Client: My target is SarZ, a helix-turn-helix transcriptional regulator from Marvinbryantia, or possibly one domain of it.
Target sequence: MYSLQETICFKLMLIRDRVHEYAKPYFREIGITYGNYVTMLFLYENPGITQARLAELNHKDRNVIVQTIDKLEEKNYVKRVRAKHDRRAYTLYLTEQGEEVIRKYWNVVTDAEKNLSADISEEELTVFRSVIEKMCEEKEL
Starting minibinder, 64 residues: SLEELELMMEHSQTVQNLADNESEDAARAYLRAAIRQAPTPNVKAYARHMRRVYLGDDGGGDDD

Computed backbone of the complex, before any changes:
Amino acid sequence: MYSLQETICFKLMLIRDRVHEYAKPYFREIGITYGNYVTMLFLYENPGITQARLAELNHKDRNVIVQTIDKLEEKNYVKRVRAKHDRRAYTLYLTEQGEEVIRKYWNVVTDAEKNLSADISEEELTVFRSVIEKMCEEKEL
Amino acid sequence: SLEELELMMEHSQTVQNLADNESEDAARAYLRAAIRQAPTPNVKAYARHMRRVYLGDDGGGDDD
């Protein structure tokens, strides 16, 4: 019988929760959350992204993204720059301090993943990453 | 059930938004209510799990 606990959705929630649990004490030291750090990673990979586009990529309400960016700007990790072709829009960049946080704390992300996969072979992980990529790319909601 | 999963996802999203944008105390208050009002044992267990994961175990030890 296919129970709730056997569903892919439930297991993915548990996996995400384990990453948050591992990362929490490290990011708490600098006054942010793992979720805040993930937002910064998006900006690191997409310099100049608009707040609207960031909200779309994260599947979050625009107001939630604005609040997160406000907090990161207050910490001088992120800066807003008015969009060149749409004066009502802001583009987002990491500051030098924000980029330093990305580099300094990236090992927390990689260590969390190593902790999840300690008993999993390299071959299994390769297949797993491929499957996850397909699931993320083909799931349009 | 799908209703249980949807509610767990809603709780998880709300807890993360509160912790990210407000405070751990706000997230804790939300979870206290979610645990008391949980419609099923599965939702209650997951809400308790979120409290451990996102906010620390039972509130930890004294800082004395």
What is the site like?

Consultant: It is mostly helical. The target offers a hydrophobic patch around Leu4, Phe10, Met13 and Leu14, a charged stretch from Arg16 to Arg28, and a largely polar region including Thr33, Lys60, Thr68 and Lys71. All the structures and effects we discuss are computed predictions of the interface, not measurements. Each variant is compared with the template, the best design so far.

Client: What does changing the binder's glutamate 22 to arginine do?

Consultant: Predicted affinity is essentially unchanged. Neither side chain makes a lasting contact with the target, which probably explains why reversing the charge matters so little. The starting design remains the template.

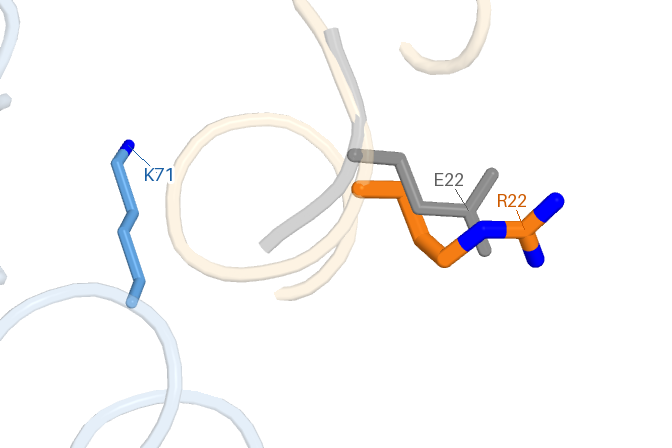
Glutamate 22 to arginine beside the target's Lys71, with the old side chain gray, the new one orange and target residues blue. The close-ups each come from a single predicted structure, whose polar contacts are dashed; the text follows the consensus of the predictions, so the two can differ.

Client: And glutamate 24 to aspartate with histidine 49 to tryptophan?

Consultant: This variant is expected to be a stronger binder and becomes the template. Asp24 keeps the salt bridges to the target's Lys24 and Arg28. Trp49, in the third helix, hydrogen-bonds and packs with the target's Asp17 as histidine does, but also reaches Leu14 and Arg18. The binder's Tyr46 picks up Leu14 too. The larger ring plausibly helps, although neither substitution is tested alone.

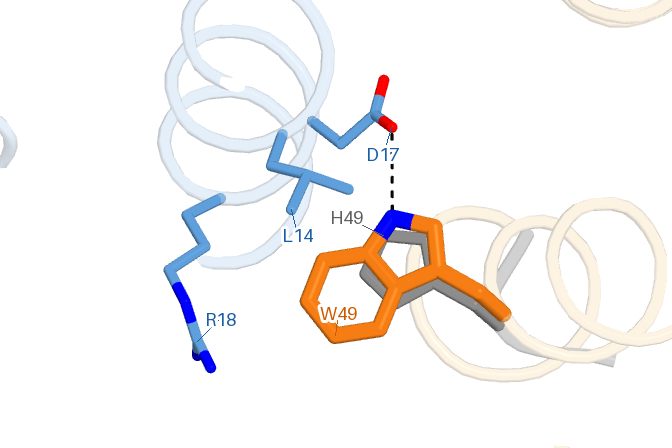
Histidine 49 to tryptophan, with the target's Leu14, Asp17 and Arg18.

Client: What about alanine 19 to glutamate?

Consultant: It is computed to be favorable, so it is carried forward. Alanine, in the first helix, only grazes the target's Thr33 and Lys71. Glutamate rests against Thr33, hydrogen-bonds to His20 and forms a salt bridge with Lys24. Its length and negative charge appear to suit these neighbors.

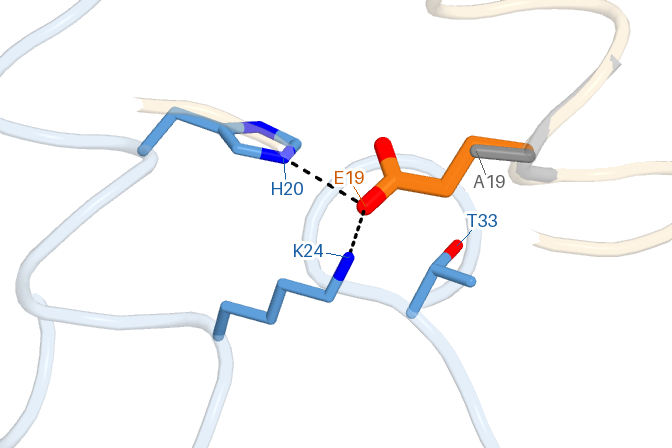
Alanine 19 to glutamate, with the target's His20, Lys24 and Thr33.

Client: Suppose we combine glutamine 13 to leucine, glutamate 19 to glutamine, valine 53 to alanine and leucine 55 to serine.

Consultant: Predicted binding is far weaker, and no reliable complex emerges. Glutamine lacks the charge for the salt bridge to the target's Lys24, and alanine shortens a side chain lying against Asp17 and Glu21. The binder's Gln13 and Leu55 hardly meet the target. The blame cannot be divided among them.

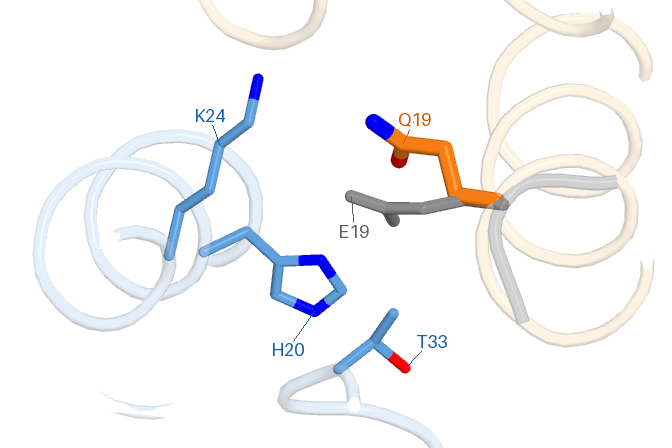
Glutamate 19 to glutamine, with the target's His20, Lys24 and Thr33.

Client: How does aspartate 20 to histidine fare?

Consultant: The calculation strongly disfavors it. In the template, Asp20 hydrogen-bonds to the target's Thr33, sits against Gly35 and pairs with Lys60. With histidine, the binder's placement becomes uncertain. This substitution comes alone, so the position matters, probably because a small, negative side chain fits where a bulkier ring does not.

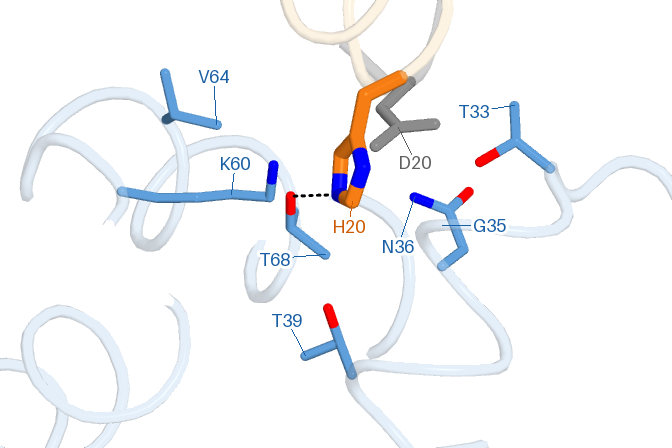
Aspartate 20 to histidine, with target residues including Thr33, Gly35 and Lys60.

Client: Take serine 1 to leucine, glutamate 10 to lysine, aspartate 24 to glutamate and tryptophan 49 to histidine.

Consultant: Predicted affinity is lower, and the template stays. Binder position 1 only brushes the target's Leu4, position 10 has no persistent partner, and position 24 keeps its salt bridges. His49 retains the target's Leu14 and Asp17 but loses Arg18, making the smaller ring the likeliest cause.

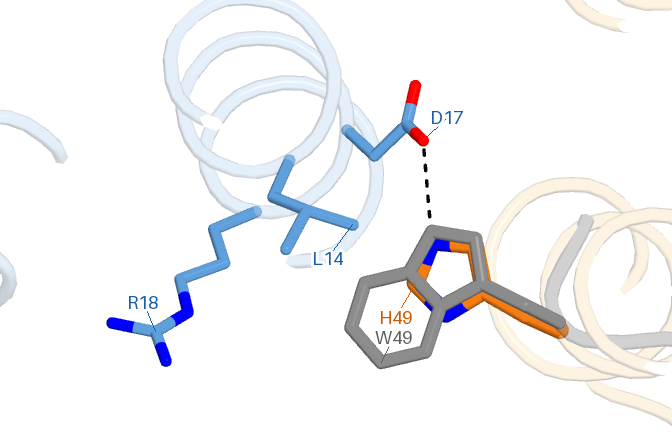
Tryptophan 49 to histidine, with the target's Leu14, Asp17 and Arg18.

Client: And aspartate 20 to glutamate plus valine 53 to arginine?

Consultant: That pair is computed to be very unfavorable, with no dependable binding geometry. Glutamate keeps the charge but may be too long beside the target's Thr33 and Gly35. Arginine could in principle pair with the target's Asp17 or Glu21, yet it is much larger than valine. Either could be responsible.

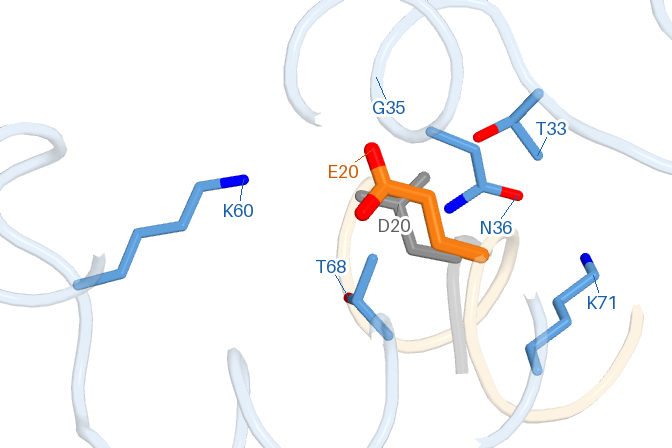
Aspartate 20 to glutamate, with target residues including Thr33, Gly35 and Lys60.

Client: What happens with tyrosine 46 to phenylalanine and valine 53 to leucine?

Consultant: The variant is expected to be a much weaker binder. The template's Tyr46 lies against the target's Met13 and Leu14 and hydrogen-bonds to Asp17, which takes a hydroxyl that phenylalanine lacks. Leucine also reshapes the contact with Asp17 and Glu21. Conservative as both look, together they leave the complex poorly defined.

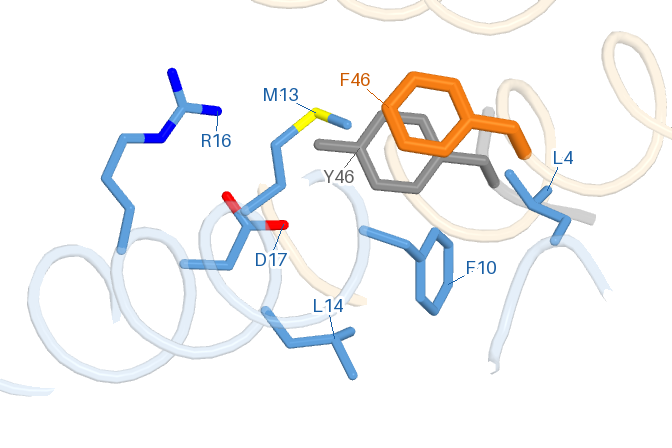
Tyrosine 46 to phenylalanine, with target residues including Met13, Leu14 and Asp17.

Client: How about glutamate 4 to serine with methionine 8 to alanine?

Consultant: Predicted binding is stronger, and this becomes the template. Ser4 gives up a contact with the target's Leu4. Ala8 only skims Phe10 and Met13, whereas methionine packs against Leu4 and Phe10. Meanwhile the binder's Tyr46 gains Phe10, and its Asn21 loses packing against Thr68. Perhaps trimming lets the helices settle differently, but the contacts do not clearly explain the gain.

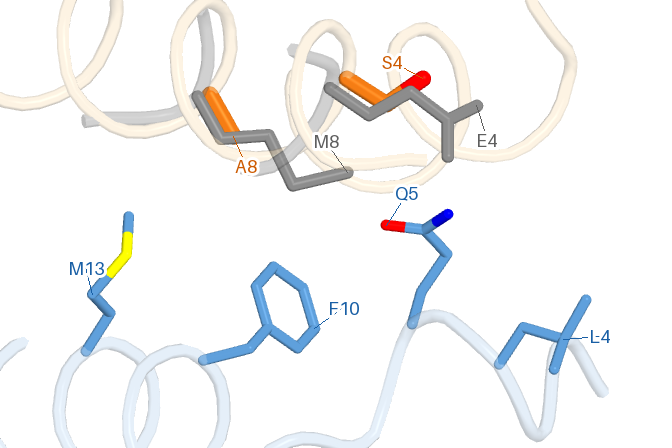
Methionine 8 to alanine and glutamate 4 to serine, with the target's Leu4, Gln5, Phe10 and Met13.

Client: What of asparagine 17 to leucine and valine 53 to asparagine?

Consultant: Predicted affinity is much lower, with no trustworthy pose. The template's Asn17 rests on the target's Val64, and its Val53 on Glu21. Leucine beside valine and an amide beside glutamate sound sensible, but matching polarity does not guarantee fit. The cause remains unresolved.

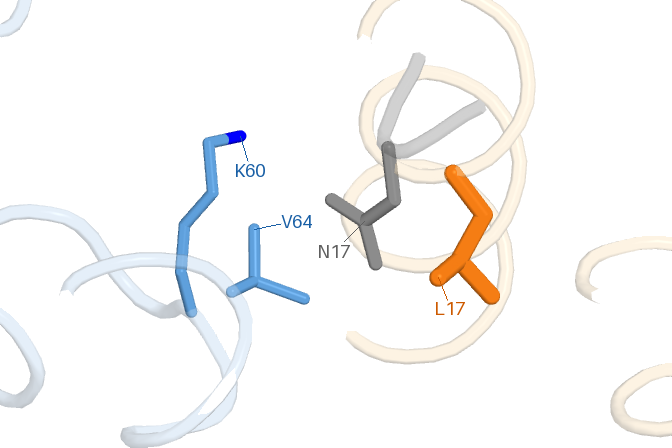
Asparagine 17 to leucine, with the target's Lys60 and Val64.

Client: Consider alanine 8 to glutamate, glutamine 16 to methionine, aspartate 20 to lysine and asparagine 21 to arginine.

Consultant: This set is heavily disfavored by the calculation, which finds no convincing arrangement. The template's Asn21 hydrogen-bonds to the target's Gln67, Thr68 and Val64 backbone. Long, positive side chains at 20 and 21 may disrupt that network and repel the target's Lys60 and Lys71. Glu8 also brings charge toward the hydrophobic patch, while Gln16 has little contact to lose.

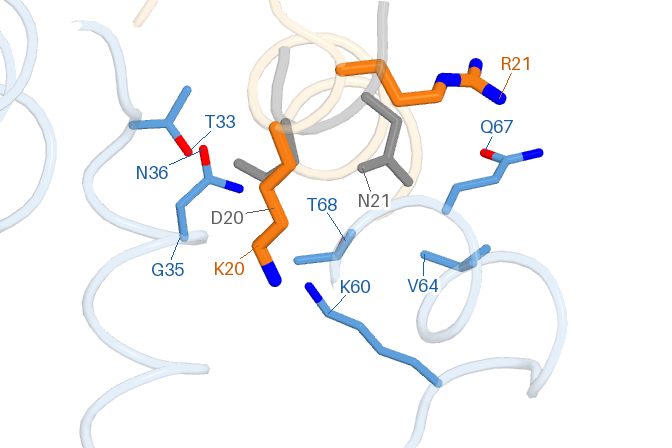
Aspartate 20 to lysine and asparagine 21 to arginine, overlaid on the earlier design's pose, with target residues including Lys60, Gln67 and Thr68.

Client: And asparagine 17 to aspartate with tyrosine 54 to histidine?

Consultant: It is expected to be a weaker binder. The binder's Asp17 keeps the target's Val64 and adds a salt bridge to Lys60, and its Gln16 and Asn21 gain some packing. His54 keeps tyrosine's hydrogen bonds but no longer packs against the target's Asp17, and the binder's Glu19 loses its bond to His20. Those losses may outweigh the gains, so the template stands.

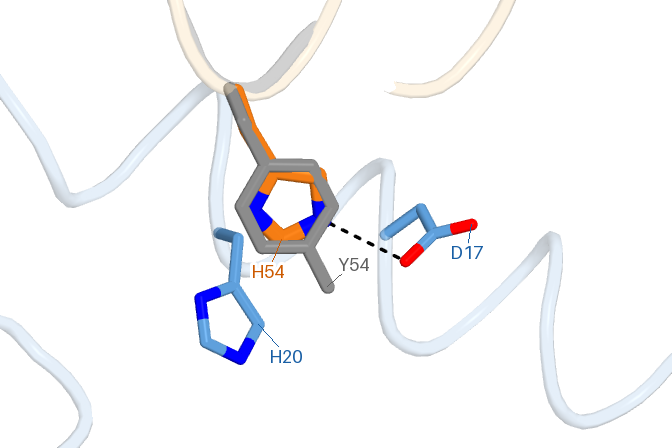
Tyrosine 54 to histidine, with the target's Asp17 and His20.

Client: What about leucine 5 to isoleucine, alanine 8 to leucine, asparagine 17 to histidine and alanine 45 to glycine?

Consultant: Predicted binding is much weaker, and the pose is unreliable. The template's Leu5 nestles against the target's Cys9 and Phe10, where different branching could fit poorly. Leu8 and His17 add bulk near the target's Phe10 and Val64, respectively. Ala45 has no regular target contact, but glycine might loosen its helix. No single cause is isolated.

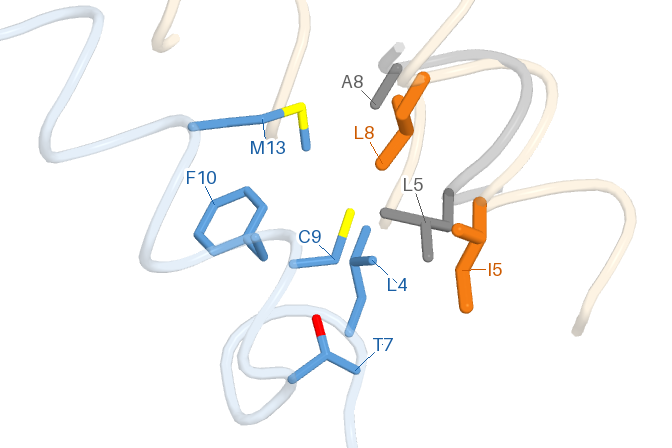
Leucine 5 to isoleucine and alanine 8 to leucine, with target residues including Cys9, Phe10 and Met13.

Client: Suppose we make glutamate 19 to alanine, aspartate 24 to glutamate, tryptophan 49 to glycine and valine 53 to leucine.

Consultant: The result is computed to be highly unfavorable, without a credible complex. Glycine removes the whole ring covering the target's Leu14, Asp17 and Arg18, and alanine undoes the earlier gain at 19. Leu53 may contribute too. Glu24 is less suspect, since it makes its salt bridges in other variants.

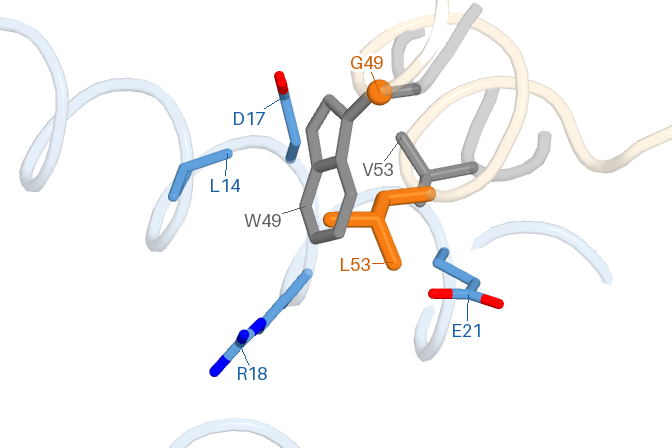
Valine 53 to leucine and tryptophan 49 to glycine, with the target's Leu14, Asp17, Arg18 and Glu21.

Client: How do glutamate 19 to aspartate and aspartate 24 to tryptophan do?

Consultant: Predicted affinity is far lower, and the binder finds no clear placement. Tryptophan cannot form salt bridges with the target's Lys24 and Arg28, which seems the likeliest problem. The shorter Asp19 may also fall short of the target's His20 and Lys24.

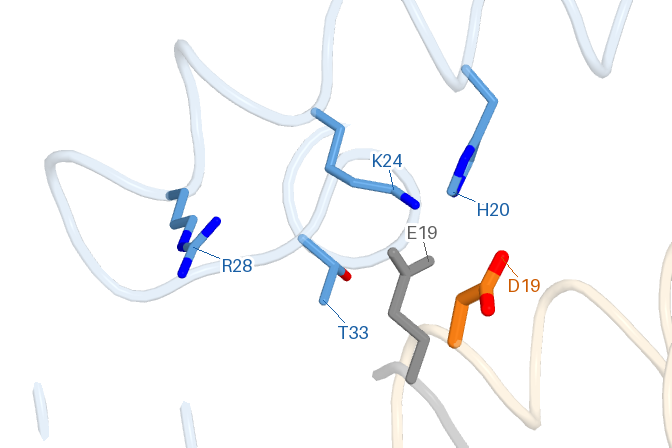
Glutamate 19 to aspartate, with the target's His20, Lys24, Arg28 and Thr33.

Client: And aspartate 20 to tyrosine with asparagine 42 to tryptophan?

Consultant: The calculation disfavors this by a wide margin and settles on no pose. Tyrosine puts a large ring where aspartate sits close to the target's Thr33 and Gly35, echoing the histidine substitution. Tryptophan may also crowd the spot where the binder's Asn42 meets the target's Gln5.

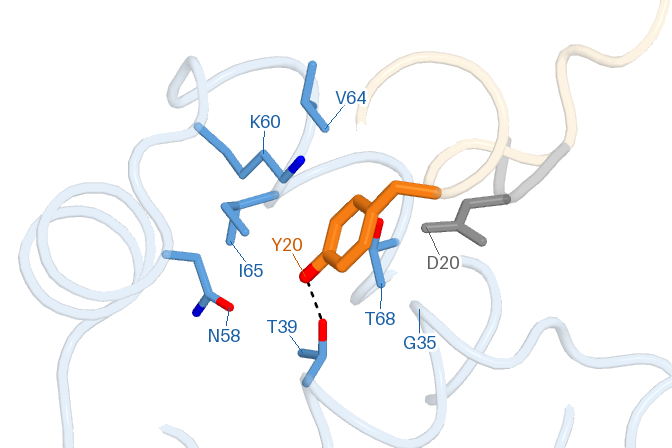
Aspartate 20 to tyrosine, with target residues including Gly35, Lys60 and Thr68.

Client: Take serine 1 to methionine, alanine 8 to valine, asparagine 17 to leucine and aspartate 24 to glutamate.

Consultant: Expect a far weaker binder, with no well-defined complex predicted. Ser1 has no stable contact to lose, and Glu24 is tolerated elsewhere. Suspicion falls on Val8, a branched residue that helices accept less readily, near the target's Phe10 and Met13, and on Leu17, which replaces the amide beside Val64.

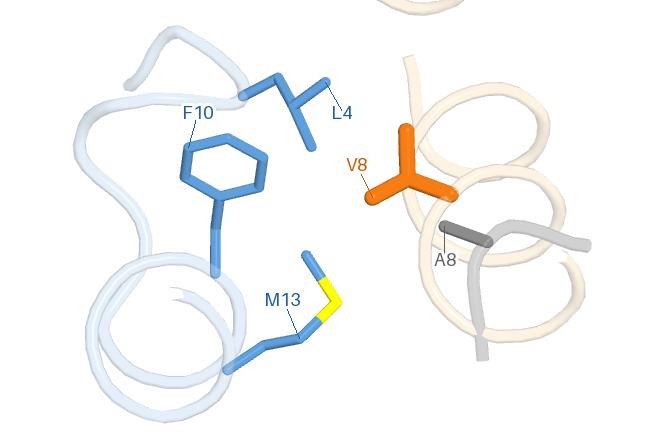
Alanine 8 to valine, with the target's Leu4, Phe10 and Met13.

Client: What about serine 4 to glutamate, methionine 9 to tryptophan, glutamate 19 to leucine and aspartate 24 to glutamate?

Consultant: This combination is favored by the calculation and becomes the template. Glu4 regains the target's Leu4, Trp9 takes over methionine's contact with Met13, and Glu24 keeps its salt bridges. Leu19 drops glutamate's polar bonds and only grazes Thr33. Elsewhere, the binder's Asn17 gains a hydrogen bond to Lys60, and its Tyr46 bonds to Arg16 and packs against the target's Asp17. These gains may offset the loss, but no one substitution earns the credit.

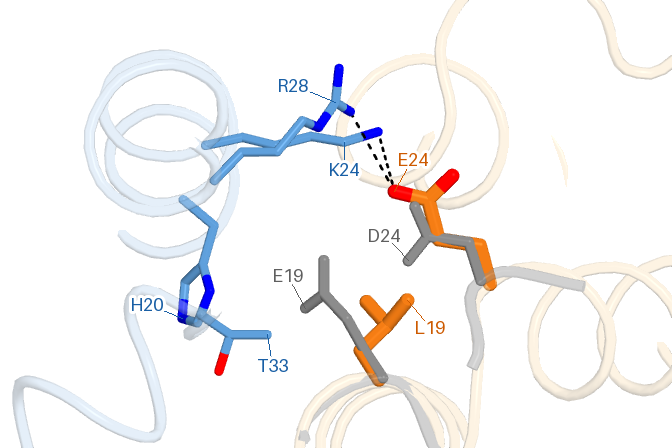
Glutamate 19 to leucine and aspartate 24 to glutamate, with the target's His20, Lys24, Arg28 and Thr33.

Client: And aspartate 20 to glutamine, asparagine 21 to isoleucine, asparagine 42 to tryptophan and tyrosine 46 to leucine?

Consultant: Predicted binding is drastically weaker, with no secure pose, so the template is kept. Gln20 is longer and uncharged, Ile21 has no side-chain amide to bond with the target's Thr68, and Trp42 adds bulk beside Leu4. Leu46 removes the ring and hydroxyl spanning the target's Phe10 through Asp17. Several anchors are probably disturbed at once.

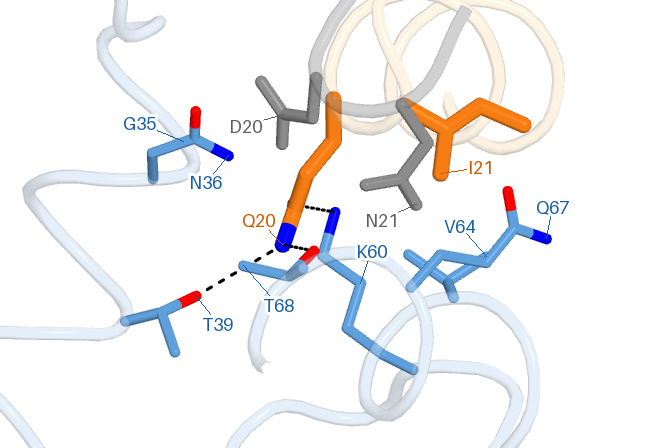
Aspartate 20 to glutamine and asparagine 21 to isoleucine, with target residues including Gly35, Val64 and Thr68.

Client: Which design is best overall?

Consultant: The current template, which differs from the start by Ala8, Trp9, Leu19 and Trp49. Its predicted affinity is far higher, and its interface is modelled with confidence.
Final sequence: SLEELELAWEHSQTVQNLLDNESEDAARAYLRAAIRQAPTPNVKAYARWMRRVYLGDDGGGDDD

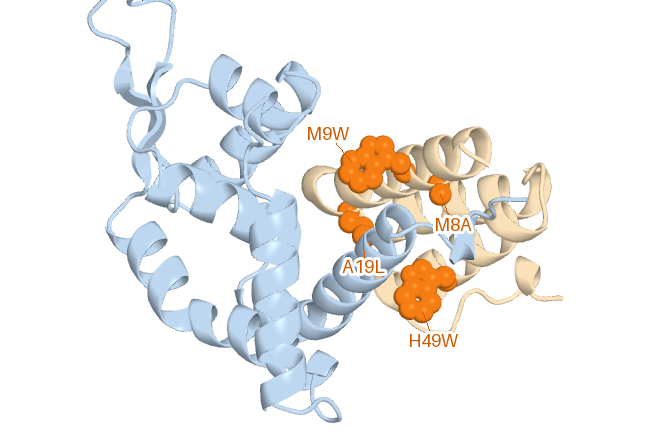
The final complex, with the target pale blue, the binder pale orange and side chains that differ from the start as orange spheres.

Client: So what does this target want from a binder?

Consultant: The predictions favor covering its hydrophobic patch with the binder's Leu5, Trp9 and Tyr46, alongside a small Ala8. Around the target's Asp17, they favor aromatic side chains that also donate hydrogen bonds: Tyr46, Trp49 and Tyr54, with compact Val53 nearby. On the polar side, they favor the binder's Asp20 by Thr33 and Gly35, its Asn17 and Asn21 near Val64 and Thr68, and either acid at 24 facing Lys24 and Arg28. At binder position 19, glutamate is favored over alanine, but its salt bridge appears dispensable.

They argue against larger residues at binder position 20, smaller rings at 49 and 54, and losing the charge at 24. Every variant replacing Asn17, Asn21, Tyr46 or Val53 is also disfavored. Of these warnings, only the one at position 20 has support from a lone substitution, so the others are less certain.